Interviewer: The binder covers a patch of helices, strands and a loop on an Actinomycetota ADP-ribose pyrophosphatase, where hydrophobic side chains lie among charged ones.

The target is: MPFIETVASREIYRNPWMVLREDDIRRPDGTDGIYAVVDKPTYALVIPYDGERFRLVEQFRYPLAARRWEFPQGTAPDLTDLEPSALAERELREETGLRATSFEALGLLDVAPGMSSQRGWVFLATGISEGRADREHEEQDMRSAWFPRTDVEQMMRDAVITDAQSVAAYALFLLRGL

The starting minibinder is: GLEETDAMIEFAKQLKEDAKAAIPLLRKMANFTERKLERMRKDGGDPDTIEGAELLLESARERIEQAAQ

Backbone model:
């Protein structure tokens, strides 16, 4: 039995990337409440690592009205059955043009569990080779570059990298002792 | 057209204030990167690392300039 029960669920809004629902819930003490939830596809984040340097992308984040440096990441709403490692490979190729011979799963992150069911896989990509980028229309103004480890860490310290998923992914990388 | 709510206006204002508050850190990053880039250019650093530093410096300056508007 679930700790908090769903009594009823209503779809409030839907587009190709998300569903907003509002649920009537019952807590274990018998009290009633409501909970709004955003359902989104699982994403993949890729840490492209050549043994010394990391590949980052810079893109415009519309909800923030600002550009941000991040690890490559994304979803494939139109390919919902795609294995997480295949999604990671696709995002790496589309955003940077890079290919990798290995995608090692480092972990699975809760994105914003107070409001969304979305989770995200983190992959370490190694055996890097260069190829042609194949960006979507939304990604046309993306830039990417290689940064040594000390630069990535300084970017996080100095608020150039503020994407929570990128910072958390880097923590998972550090825990591997590489 | 699109109707703006009081909430949308307030969130946009908060975004501008948050961007402005980040300027001291962004300026620190830009200064550090500029000095590092000067040393790499003099000493013949790796071309890919130089390119990354150039983009990082450009990005930090663009963010500072936009936040100051």
């Amino acid at each position: 039995m679930p700790f908090i029960e769903t009594v009823a669920s209503r779809e409030i809004y839907r587009n190709p990337w998300m569903v907003l629902r509002e649920d009537d819930i019952r807590r274990p003490d018998g009290t009633d409440g409501i909970y709004a939830v955003v359902d989104k596809p699982t994403y993949a984040l890729v840490i492209p690592y050549d043994g010394e340097r990391f590949r980052l992308v810079e893109q415009f984040r519309y909800p923030l009205a600002a550009r941000r440096w991040e690890f490559p990441q994304g979803t494939a709403p139109d390919l919902t059955d795609l294995e997480p490692s295949a999604l990671a490979e696709r995002e790496l190729r589309e955003e940077t043009g890079l290919r990798a011979t290995s995608f090692e799963a480092l972990g699975l992150l809760d994105v914003a569990p107070g409001m969304s069911s979305q989770r995200g896989w983190v992959f370490l990509a190694t055996g890097i080779s260069e190829g042609r980028a194949d960006r979507e229309h939304e990604e046309q103004d993306m830039r990417s570059a290689w940064f040594p480890r000390t630069d990535v860490e300084q970017m996080m310290r100095d608020a150039v990298i503020t994407d929570a998923q990128s910072v958390a992914a880097y923590a998972l990388f550090l825990l591997r002792g590489l | 057209g699109l109707e703006e709510t009081d909430a949308m206006i307030e969130f946009a204002k908060q975004l501008k204030e948050d961007a402005k508050a980040a300027i001291p850190l962004l300026r620190k990053m830009a200064n550090f990167t500029e000095r590092k880039l000067e040393r790499m250019r003099k000493d013949g650093g790796d071309p890919d690392t130089i390119e990354g530093a150039e983009l990082l410096l450009e990005s930090a300056r663009e963010r500072i300039e936009q936040a100051a508007q």

How do they meet?

Designer: The binder's first helix lies mainly along target Asp151 to Val160, while its second crosses target Trp69 and Phe147. All structures and outcomes here come from computation, not from measurement.

Interviewer: Each design is compared with its parent, the best so far. How do you rate changing binder Leu56 to Met?

Designer: Neutral, by prediction. Either side chain reaches from the second helix to target Phe147, Met155 and Val160, so this hydrophobic patch seems to accept both. Leu56 stays.

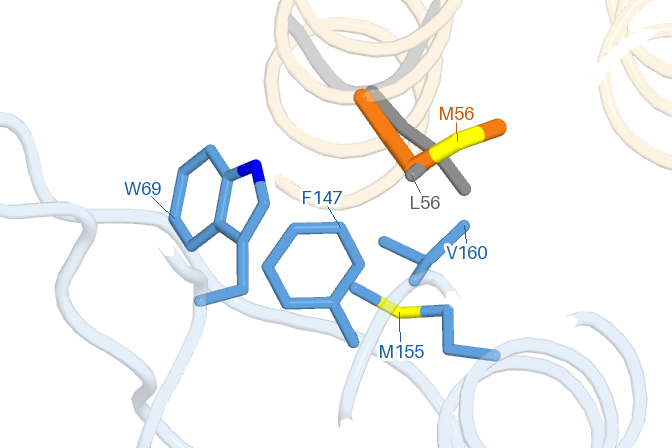
Leu56 to Met, with the old side chain gray, the new one orange, and target Trp69, Phe147, Met155 and Val160 blue. These views use one predicted model apiece and draw its polar contacts as dashes; only those that persist from model to model count as bonds in the text.

Interviewer: Do Gly52 to Met and Glu62 to Tyr make a better binder?

Designer: No, a far worse one is predicted. In the parent's second helix, Gly52 grazes target Ala145, Trp146 and Phe147, and Glu62 forms a salt bridge with target Arg143. The variant cannot be placed reliably, so crowding and a lost bridge are only possible explanations.

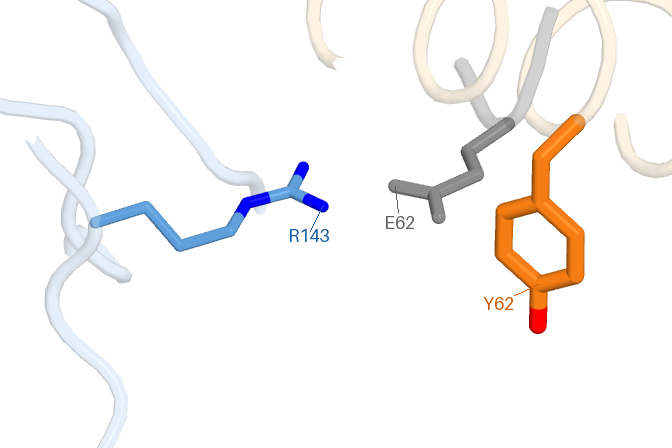
Glu62 to Tyr beside target Arg143, with the variant laid onto the parent's pose.

Interviewer: Is Leu55 to Asp better, worse or the same as the parent?

Designer: Far worse, as modelled. Leu55, in the second helix, rests against target Trp69. No dependable arrangement emerges with Asp, whose short, charged side chain is probably a poor partner for that ring.

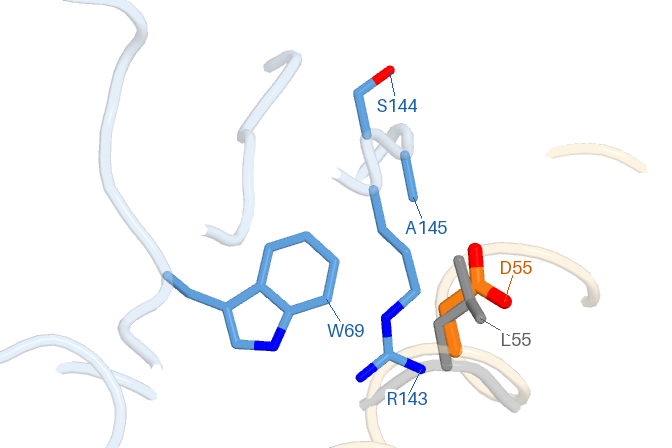
Leu55 to Asp near target Trp69, Arg143, Ser144 and Ala145.

Interviewer: Rate Leu15 to Ala together with Gly52 to Ser.

Designer: Harmful, the prediction says. Leu15, in the first helix, normally touches target Leu64. Ala may fall short of it, and Ser may crowd the target strand, but the variant's placement is uncertain and neither change can be singled out.

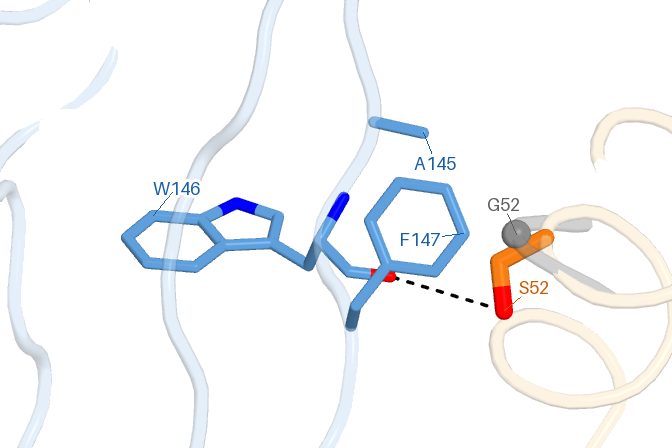
Gly52 to Ser beside target Ala145, Trp146 and Phe147.

Interviewer: Does Phe32 to Lys with Gly52 to Gln improve binding?

Designer: No, predicted binding is far worse, and the binder's position is unclear. The design removes a first-helix ring that lies against target Gln154 and adds bulk where glycine skims the target. Either could matter.

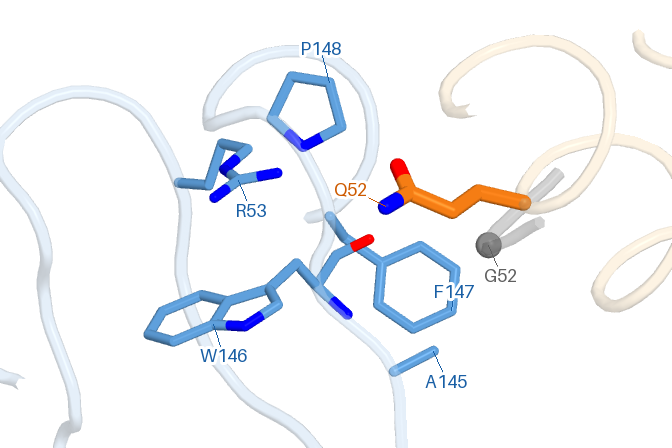
Gly52 to Gln among target Arg53, Ala145, Trp146, Phe147 and Pro148.

Interviewer: How does Leu26 to Tyr with Arg63 to Asp compare with the parent?

Designer: It is predicted to be worse. Binder Arg63, in the second helix, hydrogen bonds to the backbone of target Ala159 and Val160, whereas Asp only brushes target Arg67. Binder position 26 makes little contact either way. The lost backbone bonds may be the cost, even though binder Ser59 gains a hydrogen bond to target Arg143.

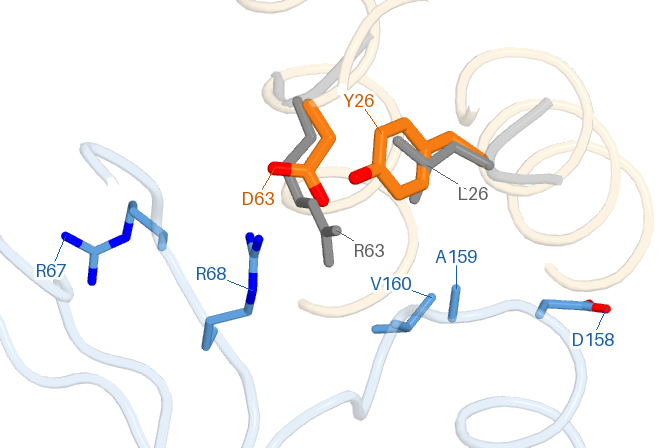
Arg63 to Asp and Leu26 to Tyr, with target Arg67, Arg68, Asp158, Ala159 and Val160.

Interviewer: How would you rate Leu26 to Tyr with Gly52 to Phe?

Designer: Very harmful, by prediction. Both original residues touch the target only lightly, and the variant has no trustworthy pose. Every design replacing Gly52 has lost ground, the one with small Ser least. That suggests tight space, though a second change always comes along.

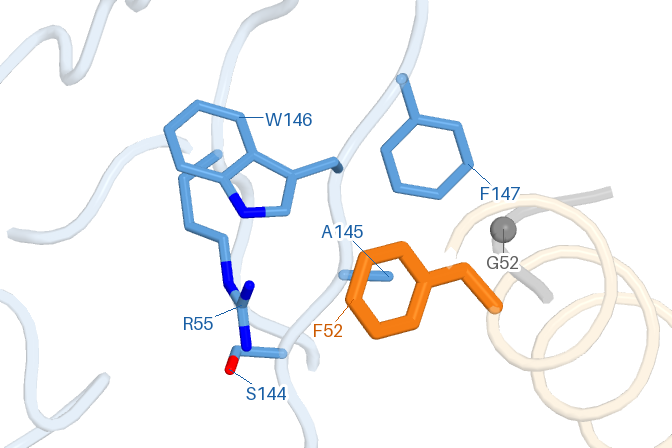
Gly52 to Phe near target Arg55, Ser144, Ala145, Trp146 and Phe147.

Interviewer: Does Lys28 to Arg make a better binder?

Designer: Yes, it is predicted to. From the first helix, Lys hardly reaches target Asp158, while Arg lies against it and forms a salt bridge. Its longer reach and broad charged group probably suit that carboxylate. This design becomes the parent.

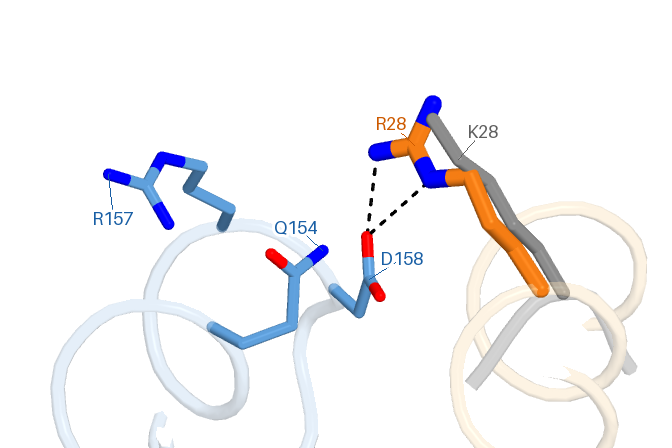
Lys28 to Arg beside target Gln154, Arg157 and Asp158.

Interviewer: Is Thr49 to Trp better, worse or the same?

Designer: Worse, as computed. Thr49, early in the second helix, touches target Pro148. Trp keeps that and adds target Glu52 and Arg53, so the contacts alone don't explain the loss.

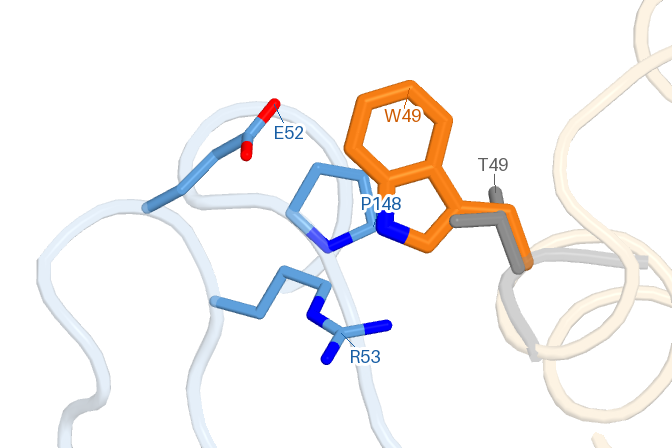
Thr49 to Trp with target Glu52, Arg53 and Pro148.

Interviewer: Rate Lys36 to Val.

Designer: It is expected to harm binding. Lys36, in the first helix, lies against target Asp151 and pairs with its charge. Short, uncharged Val scarcely reaches it, which probably explains the result. Binder Asp48 also ends up near the like charge of target Glu130.

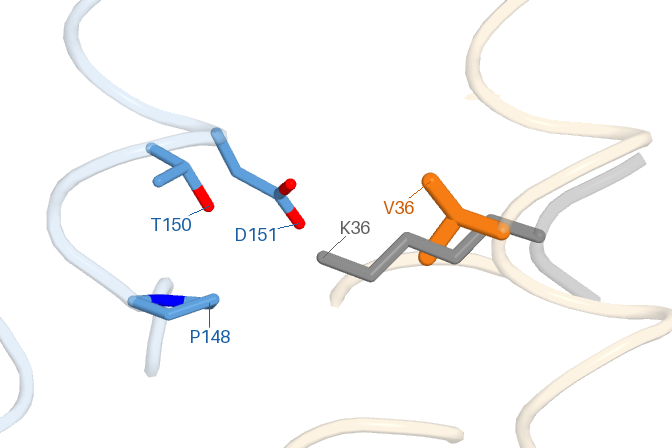
Lys36 to Val near target Pro148, Thr150 and Asp151.

Interviewer: Does Arg63 to Lys improve the binder?

Designer: No, it is modelled as worse. Lys keeps the charge but loses the hydrogen bonds to the backbone of target Ala159 and Val160, merely grazing target Glu58 and Arg67. Arginine's hydrogen-bonding geometry seems to count here, beyond its charge.

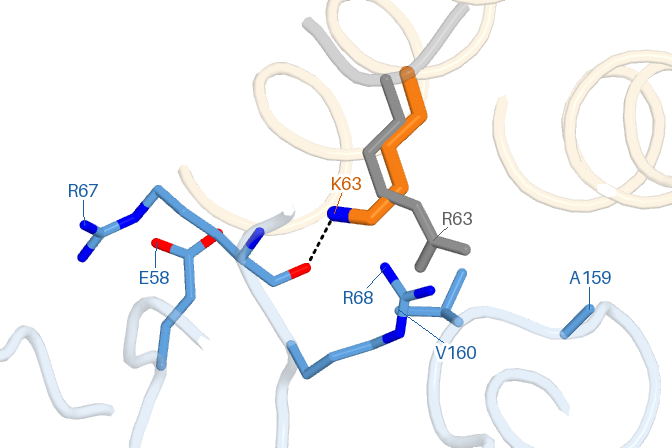
Arg63 to Lys among target Glu58, Arg67, Arg68, Ala159 and Val160.

Interviewer: Is Glu62 to Tyr with Arg63 to Phe better, worse or the same?

Designer: Worse, in the prediction. Tyr62 gives up the salt bridge to target Arg143 and finds no lasting partner. Phe63 leans on target Arg67 but cannot hydrogen bond to the loop backbone. That packing apparently fails to repay the polar losses.

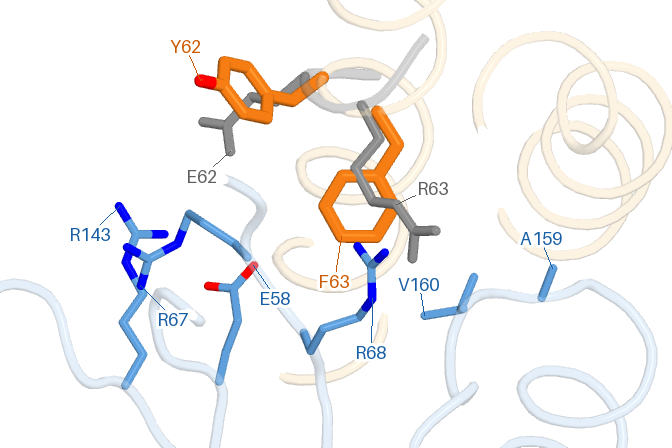
Arg63 to Phe and Glu62 to Tyr, with target Glu58, Arg67, Arg68, Arg143, Ala159 and Val160.

Interviewer: How do you rate Met29 to Gln?

Designer: About neutral, as computed. From the first helix, Gln still meets target Met155, Asp158 and Val160. It loses contact with target Gln154 and a backbone hydrogen bond to Asp158, and binder Arg28 stops packing against Asp158, seemingly at little cost. Met29 stays.

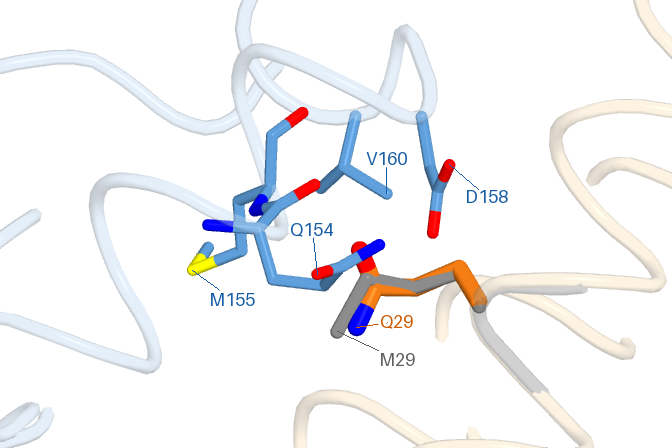
Met29 to Gln beside target Gln154, Met155, Asp158 and Val160.

Interviewer: Do Phe32 to Tyr and Thr49 to Ile make a better binder?

Designer: Yes, according to the prediction. Tyr32 keeps its ring against target Gln154 and adds a hydrogen bond to target Asp151. Ile49, branched like Thr but nonpolar, extends its contact from target Pro148 to Arg53, Trp146 and Phe147. Either or both may help, and both carry forward.

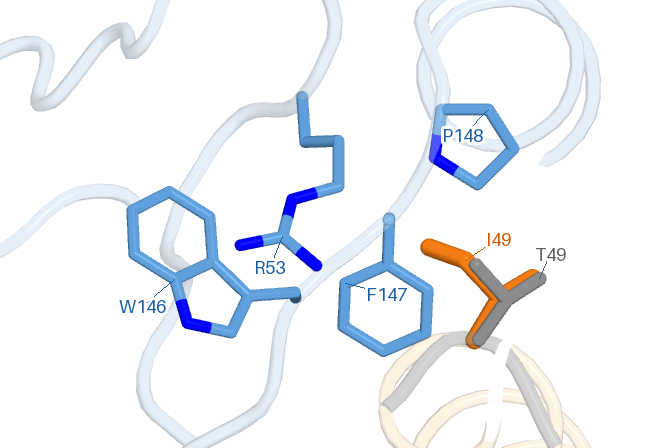
Thr49 to Ile with target Arg53, Trp146, Phe147 and Pro148.

Interviewer: Is Ser59 to His better, worse or the same as that parent?

Designer: Better, as modelled. Ser59, in the second helix, hydrogen bonds to target Glu58, Trp69 and Arg143. His keeps only the bond to Glu58 but settles its ring against target Arg67, Trp69 and Val160, probably filling the space better. It is kept.

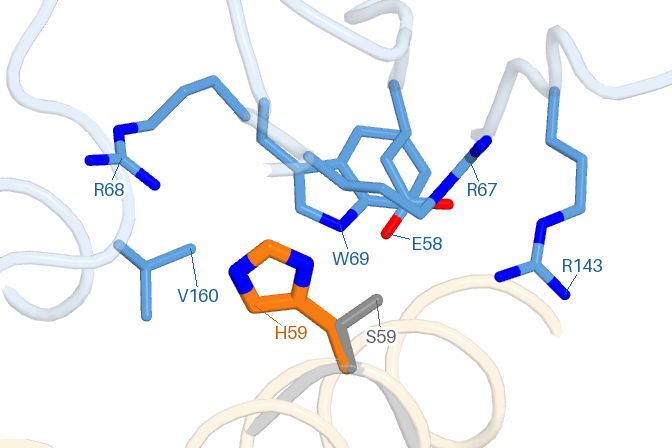
Ser59 to His among target Glu58, Arg67, Arg68, Trp69, Arg143 and Val160.

Interviewer: Which design is best overall?

Designer: The one combining Arg28, Tyr32, Ile49 and His59. It is predicted to bind far better than the start, with a confidently modelled interface.

Its sequence is: GLEETDAMIEFAKQLKEDAKAAIPLLRRMANYTERKLERMRKDGGDPDIIEGAELLLEHARERIEQAAQ

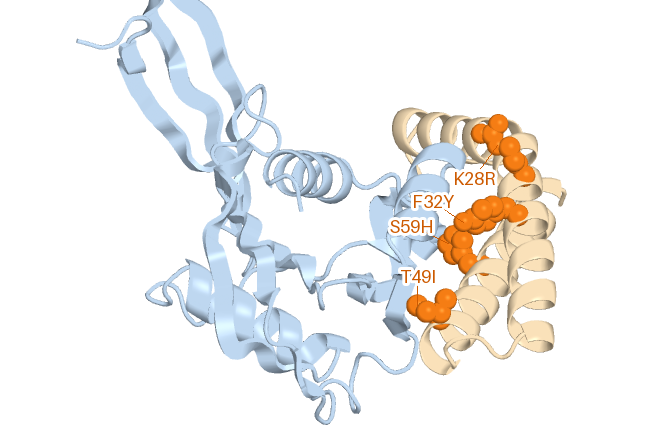
The final complex, with the target pale blue, the binder pale orange and the side chains changed from the start as orange spheres.

Interviewer: What does this target want from a binder?

Designer: The predictions favor a hydrophobic center, with binder Leu55 on target Trp69, Leu or Met at binder position 56 against target Phe147, Met155 and Val160, and Met or Gln nearby at 29. At binder position 59 they favor His, which both packs and hydrogen bonds.

Around that center, they favor binder Arg28 and Lys36 facing target Asp158 and Asp151, and binder Arg63 bonding to the target's loop backbone. Binder Tyr32 and Ile49 are favored as a pair.

On the binder, they disfavor Asp at 55, Val at 36, Trp at 49 and replacing Arg63, even with Lys. Gly52 is probably best left alone, although that evidence comes only from paired changes.